# Substitutions in a minibinder against Type I restriction endonuclease subunit R

The target was Type I restriction endonuclease subunit R from Cyclobacteriaceae, possibly a single domain of it.

Target sequence: MNQEDFPPFPFPQLTIPTFEPRLDFKEDKWWIFDSLRKKFLVLTPEEWVRQHWIQFLILGKNYPKGLFSIEKGMKYNSLQKRTDVLVFDRNGLPYLLIECKAPEVKLNAQVLSQAMTYLHRIECPHLILSNGLNHLVFSWSEKENKLLQSQDLPKSPN

Starting binder sequence: EDLNEFVKLWQKFQNTKDKEEMIKILREAFEKNDIEGSFELLKHGVSKEAQKILKEIYEEFKKRQ

The predicted pose of the binder on its target:
Amino acid sequence: MNQEDFPPFPFPQLTIPTFEPRLDFKEDKWWIFDSLRKKFLVLTPEEWVRQHWIQFLILGKNYPKGLFSIEKGMKYNSLQKRTDVLVFDRNGLPYLLIECKAPEVKLNAQVLSQAMTYLHRIECPHLILSNGLNHLVFSWSEKENKLLQSQDLPKSPN
Amino acid sequence: EDLNEFVKLWQKFQNTKDKEEMIKILREAFEKNDIEGSFELLKHGVSKEAQKILKEIYEEFKKRQ
């Protein structure tokens, strides 16, 4: 791969399944194509994690691309000035929140507490907290009537 | 430091009824993890008695900083 071989690519390999990114280098920065917005975004360590999750869910877990509603997600996120990935169910309600952090960010109780506060406020049943290297998944249990850590990703919202 | 181990301690705290065991769990959680985030998570899913014990131990650790 010799595209961009002159400028360094300072983004690490993650433990999320890989995909083939569309990359560009301009204005002394890396850019990555976001298939949801259909445009290039400035590539940051956090955006690298975010794009991996988006593509893994769509391609690897058969999440319908249309359920990653940009317009609805912007409304929820702008209220809190967040840039999280928000997947909706077929009824238009929040289904899965993905809280992405840069790989160098340590996942700790403070980070989780902030994500859970937002999750509760938007009444979302599933959470992925990830820095691209470590991942935690939480799902609402109707039986237990509380949020529980899960070893499996939630199923695609069919 | 290990968020998975913290989540296990949190679940144990939610399920225990013994005051001495609650204190042991809370001290381990606060010793191994950031205090403010731990406090915010640990107060969920527990009785009012457990929340009172939590606040007492939290204040104890806060004074150590």
């Amino acid at each position: 791969m010799n595209q961009e071989d002159f400028p360094p690519f300072p983004f690490p390999q993650l433990t999320i399944p890989t995909f083939e990114p569309r990359l560009d280098f301009k204005e002394d920065k890396w850019w990555i194509f976001d298939s949801l917005r259909k445009k290039f975004l400035v590539l940051t360590p956090e955006e690298w994690v975010r794009q991996h999750w988006i593509q893994f869910l769509i391609l690897g877990k058969n999440y319908p691309k249309g359920l990653f509603s940009i317009e609805k997600g912007m409304k929820y996120n702008s209220l809190q000035k967040r840039t999280d990935v928000l997947v909706f169910d077929r009824n238009g309600l929040p289904y899965l929140l993905i809280e992405c952090k840069a790989p160098e960010v340590k996942l700790n109780a403070q980070v989780l507490s902030q994500a859970m506060t937002y999750l509760h406020r938007i009444e979302c049943p599933h959470l992925i907290l990830s820095n691209g290297l470590n991942h935690l998944v939480f799902s609402w249990s109707e039986k237990e009537n509380k949020l529980l850590q899960s070893q499996d990703l939630p199923k695609s919202p069919n | 430091e290990d968020l998975n181990e913290f989540v296990k301690l949190w679940q144990k705290f939610q399920n225990t009824k013994d005051k001495e065991e609650m204190i042991k769990i809370l001290r381990e959680a606060f010793e191994k993890n950031d205090i403010e985030g731990s406090f915010e998570l640990l107060k969920h899913g527990v009785s009012k008695e457990a929340q009172k014990i939590l606040k007492e131990i939290y204040e104890e650790f806060k004074k150590r900083q």

All structures and binding effects reported here were computed, and none was measured.

## Round 1: D34Y

Binder loop residue D34 hydrogen-bonded to the backbone of target A109 and Q110 and rested against Q110. D34Y was predicted to be a large regression from the starting design, which remained the working design. The variant could not be placed reliably. Tyrosine probably could not reproduce the short carboxylate's hydrogen bonds.

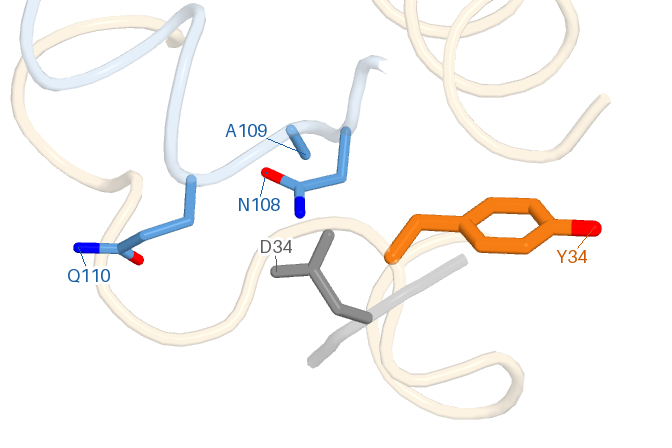
D34Y near target N108, A109 and Q110, with the old side chain gray, the new one orange and target residues blue. These views use one predicted model apiece and draw its polar contacts as dashes; only those that persist from model to model count as bonds in the text.

## Round 2: G37L

G37, in binder helix 3, grazed target A109, Q110 and S113. G37L was a large predicted loss for binding and was dropped. No dependable binding mode emerged, perhaps because leucine needed room where glycine had let the helices approach closely.

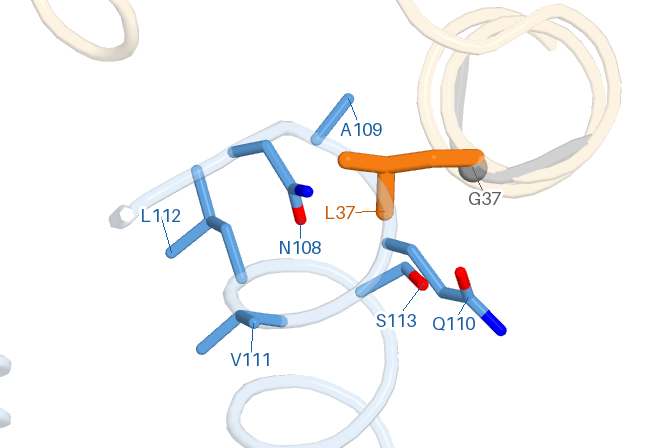
G37L, overlaid on the earlier pose, near target A109, Q110 and S113.

## Round 3: V7I + N15K + S38A

In binder helix 1, V7 lay against target F138 and Q149, and N15 brushed target K146. S38, in helix 3, skimmed target A109. The combination appeared to leave predicted affinity much lower and was discarded. Its placement was uncertain. K15 might have repelled target K146, but the three effects could not be separated.

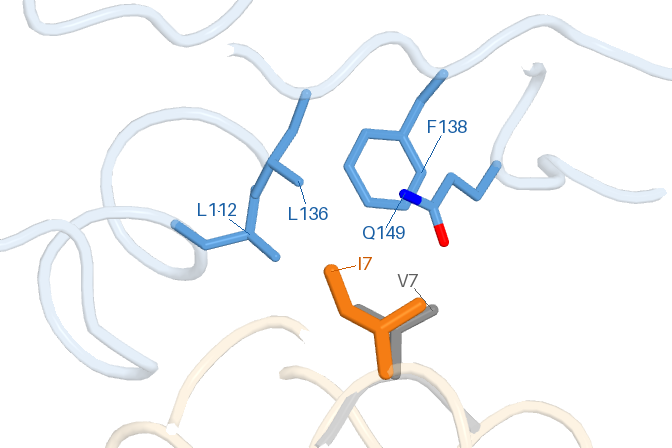
V7I beside target L112, L136, F138 and Q149.

## Round 4: E1D

The binder's N-terminal E1 made marginal contact with target L107. E1D was predicted to stabilize the complex and was carried into the working design. D1 lightly touched target N134, and binder D2 now met target K106. Shortening the acidic side chain may have let the terminus settle nearer that lysine.

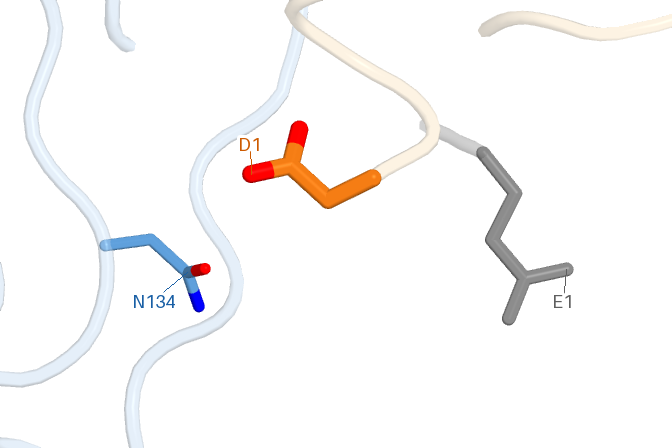
E1D near target N134, with the old binder overlaid on the new pose.

## Round 5: V7I

Binder V7, which contacted target F138 and Q149, was now substituted alone. The binder bearing V7I was predicted to engage the target far less tightly than the working design, and was rejected. With no trustworthy pose, the cause was unclear, but one extra methylene was evidently disruptive in this background.

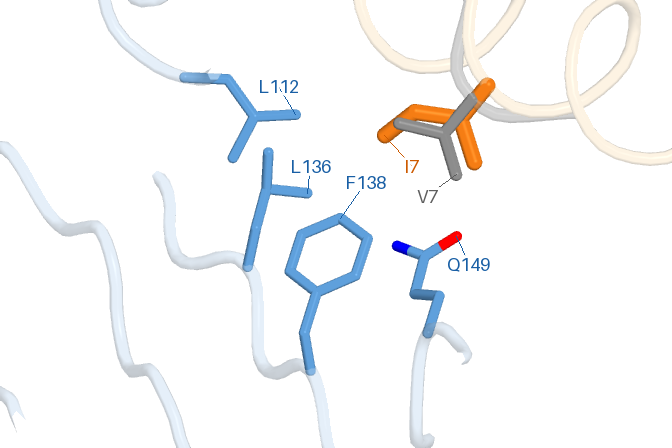
V7I with target L112, L136, F138 and Q149.

## Round 6: F6T + Q14K + L41M

Binder F6 rested on target A109, Q14 grazed target K146, and L41 sat against target A109, L112, S113 and M116. The modelled variant was likely much looser than the working design and was not kept. Its position on the target was unresolved. Reduced hydrophobic bulk at 6, like charges at 14 or a more flexible chain at 41 could each have contributed.

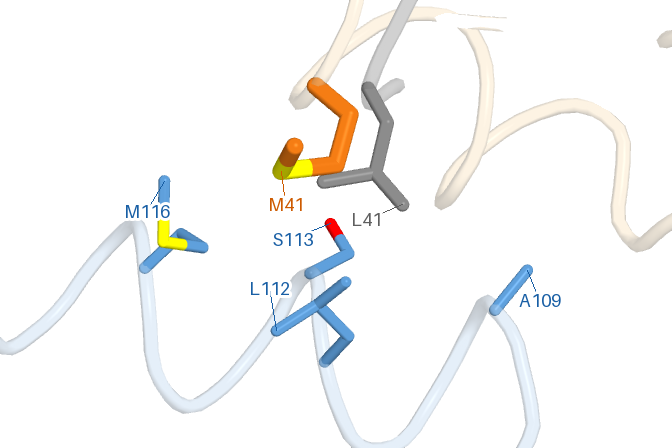
L41M among target A109, L112, S113 and M116.

## Round 7: V7L

Binder V7 still faced target F138 and Q149. V7L was computed to be a large regression and was set aside. The model gave no reliable arrangement. As with isoleucine, a larger side chain seemed hard to accommodate with the surrounding binder residues unchanged.

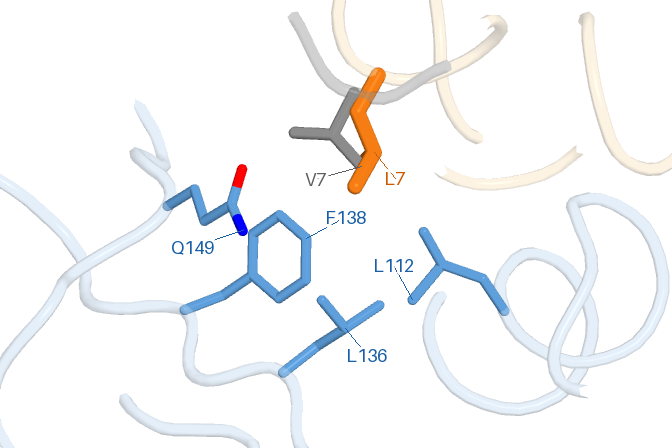
V7L facing target L112, L136, F138 and Q149.

## Round 8: L3K

L3, in binder helix 1, nestled among target L107, N108, L112 and L136. L3K was a severe predicted loss for binding, so leucine stayed. No credible pose was found, plausibly because burying a charge in this leucine-rich patch was costly.

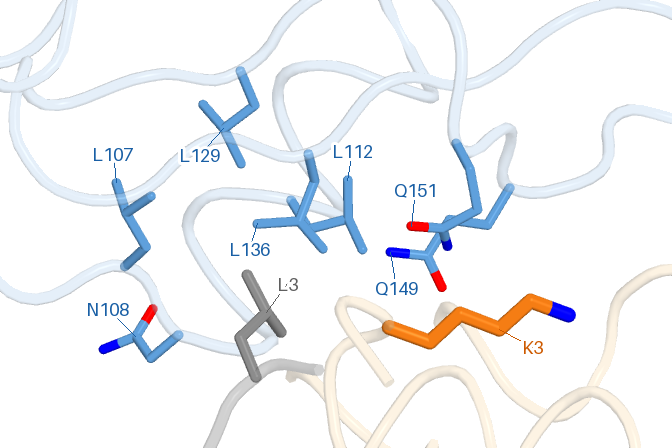
L3K, overlaid on the earlier pose, near target L107, N108, L112 and L136.

## Round 9: V7I + Q14R

Binder V7 contacted target F138 and Q149, while Q14 only brushed target K146. The pair seemed to leave computed affinity far lower and was dropped. Placement was again uncertain. Because V7I alone had behaved similarly, the result said little about arginine.

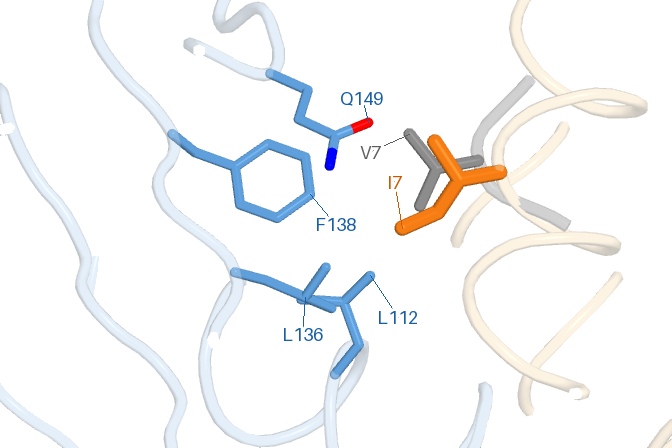
V7I near target L112, L136, F138 and Q149.

## Round 10: V7I + N15F

Binder V7 lay on target F138 and Q149, and N15 was at the fringe of target K146. These substitutions were predicted to destabilize the complex greatly and were not retained.

I7 contacted target L112, L136 and F138, and F15 lay along target E144, K146 and L148. Binder W10, H44 and G45 also gained contacts. However, binder L3 left target L112, and hydrogen bonds from binder N4 to target Q149 and binder D34 to target A109 disappeared. The binder may have shifted, gaining new packing at the expense of existing anchors.

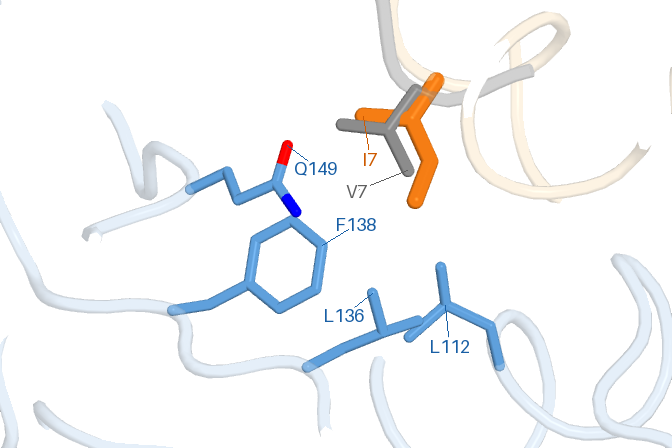
V7I against target L112, L136, F138 and Q149.

## Round 11: D1S + D2S + F6D

Binder D1 grazed target N134, D2 formed a salt bridge with target K106, and F6 rested on target A109. This variant was predicted to engage the target less tightly than the working design and was discarded.

Neither serine kept a steady contact, and D6 only skimmed target A109. The hydrogen bonds from binder N4 to target Q149 and binder D34 to target A109 were lost, although binder N15 and E40 gained others. Removing the salt bridge and placing a charge beside a nonpolar residue were both possible causes.

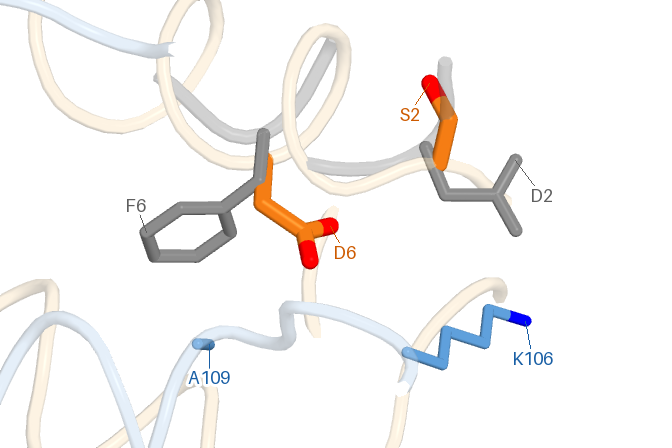
F6D and D2S near target A109 and K106.

## Round 12: F6L + V7I + E40A

Binder F6 contacted target A109, V7 contacted target F138 and Q149, and E40, in helix 3, brushed target S113. The modelled variant was likely tighter than the working design and replaced it.

L6 touched target A109 only lightly, while I7 fitted against target L112, L136 and F138. The backbone of A40 and binder H44 hydrogen-bonded to target S113, and binder N15 to target K146. Binder L3 traded target L112 for A109, and the D2 salt bridge was lost. Since V7I alone had been strongly unfavorable, smaller side chains at 6, 40 or both may have allowed a seating that suited isoleucine.

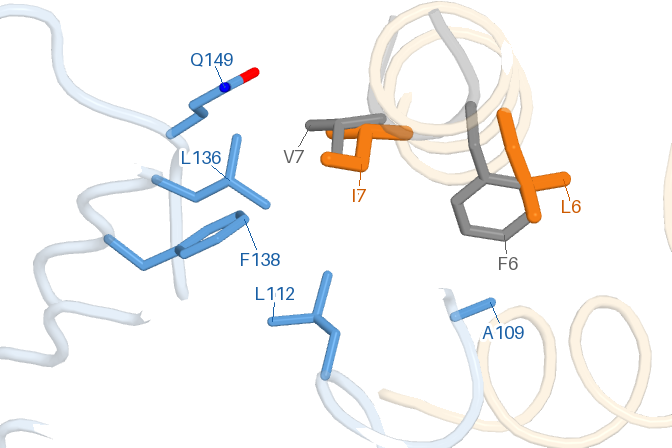
V7I and F6L near target A109, L112, L136 and F138.

## Round 13: I35L

I35, in binder helix 3, had no persistent target contact. I35L produced essentially no predicted change from the working design and was not adopted. L35 also stayed clear of the target, consistent with a conservative exchange outside the interface.

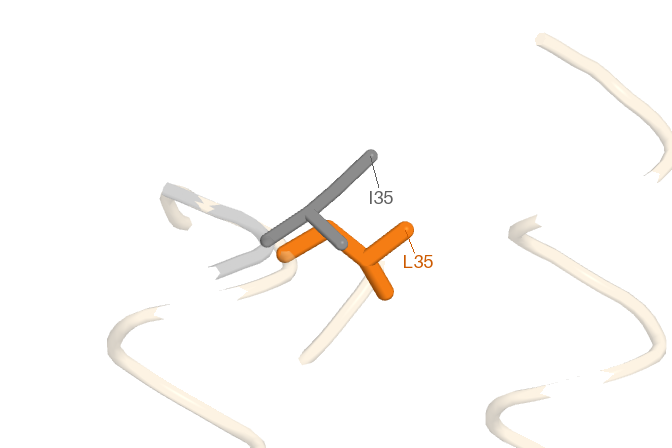
I35L, with no target residue close enough to be drawn.

## Round 14: N4Q + A40E + H44F

Binder N4 grazed target L136 and Q149, and the A40 backbone hydrogen-bonded to target S113. Loop residue H44 also bonded to target S113 and lay against M116 and T117. The combination was a predicted loss for binding and was rejected.

Q4 hydrogen-bonded to target Q149, and F44 kept the packing on target M116 and T117. However, neither E40 nor F44 bonded to target S113, and binder L41 left target A109. The loss of polar pairing at the serine probably outweighed the new bond.

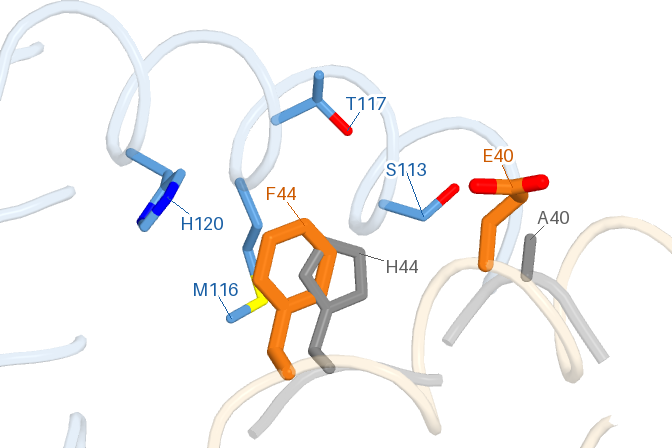
H44F and A40E near target S113, M116, T117 and H120.

## Round 15: S38A

Binder S38 made slight contact with target A109. S38A appeared to leave predicted affinity about where it was, and serine was retained. A38 made the same slight contact, suggesting that the hydroxyl contributed little.

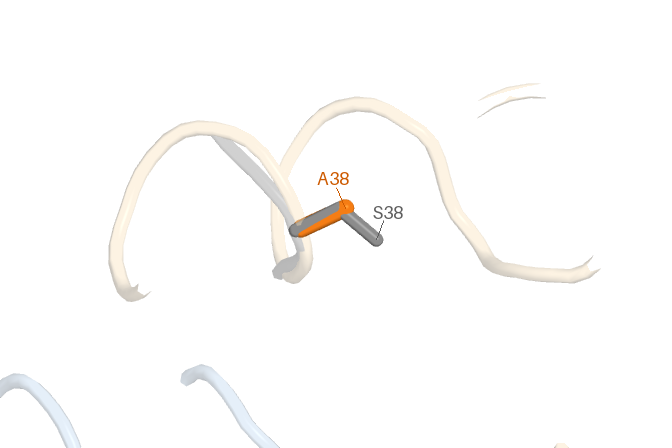
S38A, with no target residue near enough to be shown.

## Round 16: L6K + W10F + L41I

Binder L6 skimmed target A109, W10 lay on target M116, and L41 contacted target A109, L112 and M116. The set was predicted to destabilize the complex greatly and was dropped.

K6 rested on target A109, F10 only grazed target L147, and I41 kept target A109 and L112. Neither F10 nor I41 reached target M116, and binder L3 lost target L136. Uncovering the methionine was a plausible cause, though no substitution was tested alone.

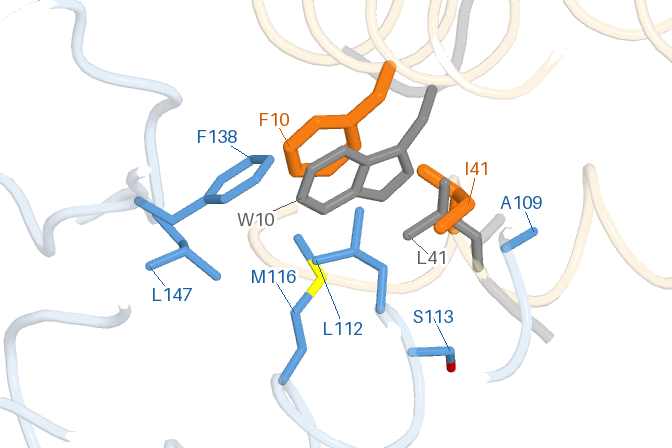
L41I and W10F near target A109, L112, M116 and L147.

## Round 17: I7Y + W10Y

Binder I7 sat against target L112, L136 and F138, and W10 against target M116. The binder bearing both tyrosines was expected to engage the target far less tightly than the working design, and was not kept.

Y7 contacted target L112, F138 and Q149 and hydrogen-bonded to the L147 backbone, but lost L136. Y10 still met target M116, and binder L3 regained target L112. These contacts did not explain so large a loss, although bulky, partly polar rings may have suited the nonpolar surface poorly.

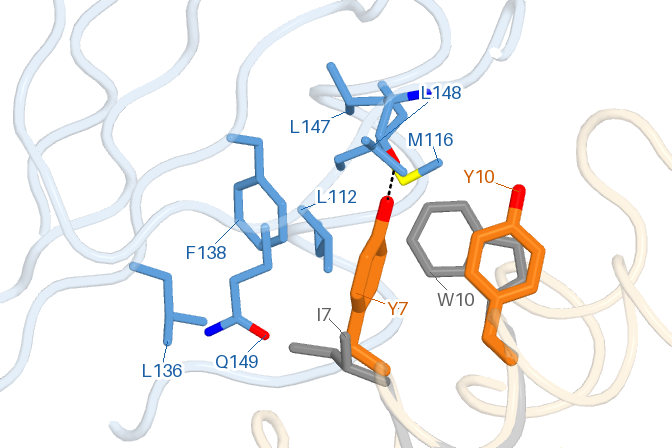
I7Y and W10Y near target L112, M116, F138, L147 and Q149.

## Round 18: I7Q + N15E

Binder I7 occupied the patch formed by target L112, L136 and F138, and N15 hydrogen-bonded to target K146. The modelled variant was likely much looser than the working design and was discarded. It could not be positioned with confidence. A polar amide in the hydrophobic patch may have outweighed any attraction between E15 and the target lysine.

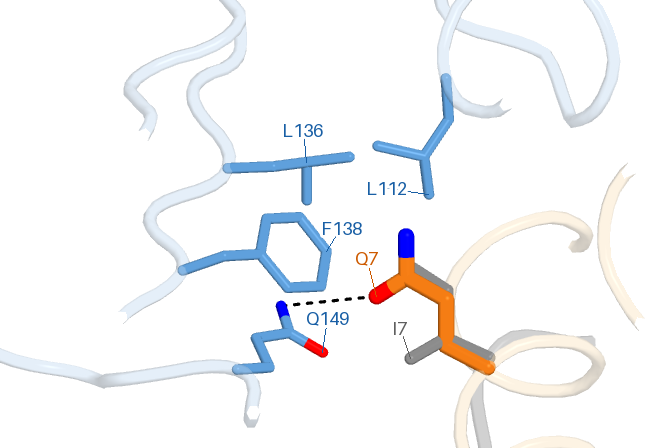
I7Q beside target L112, L136, F138 and Q149.

## Round 19: N4Q + Q14R

Binder N4 lightly touched target L136 and Q149, and Q14 brushed target K146. The pair was a predicted improvement and became the working design. Q4 hydrogen-bonded to target Q149, and R14 to the backbone of target L147. Both longer side chains apparently reached partners on the target strand, though their separate contributions were not established.

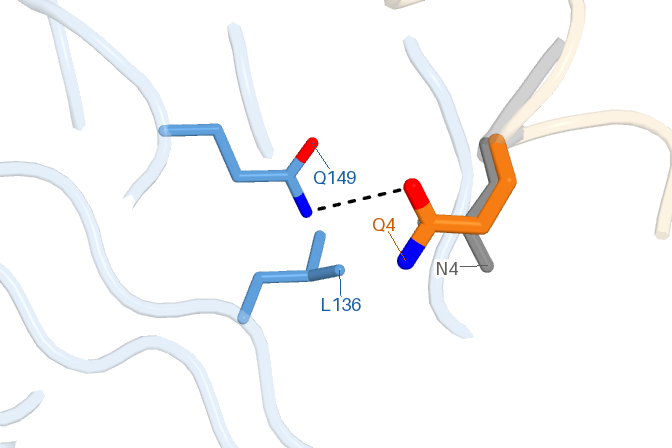
N4Q near target L136 and Q149.

## The final design and the target's preferences

The best design carried E1D + N4Q + F6L + V7I + Q14R + E40A. It was predicted to bind far better than the starting design, with a confidently modelled interface.

Final binder sequence: DDLQELIKLWQKFRNTKDKEEMIKILREAFEKNDIEGSFALLKHGVSKEAQKILKEIYEEFKKRQ

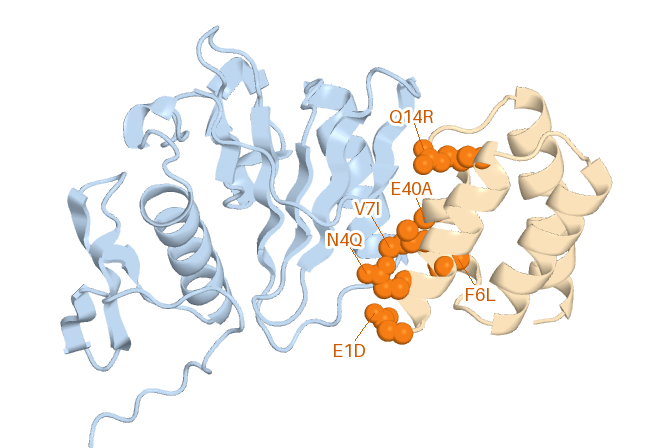
The final complex, with the target pale blue, the binder pale orange and side chains that differ from the start as orange spheres.

The predictions favored a hydrophobic center, with binder L3 on target L107, N108 and A109, I7 on target L112 and L136, W10 on target M116 and F138, and L41 on target A109 and L112. Isoleucine at 7 was favored only once L6 and A40 accompanied it.

Around this center, they favored hydrogen bonds from binder Q4, R14 and N15 to target Q149, the L147 backbone and K146, respectively. Target S113 was paired with the backbone of the small binder A40 and with H44, which also covered target M116 and T117. Binder positions 35 and 38 tolerated conservative changes.

Single substitutions argued against lysine at binder position 3, tyrosine at 34, leucine at 37 and enlarging V7 on its own. Combined substitutions suggested, less conclusively, avoiding polar or aromatic residues at 7, smaller rings at 10 and the loss of hydrogen bonds to target S113.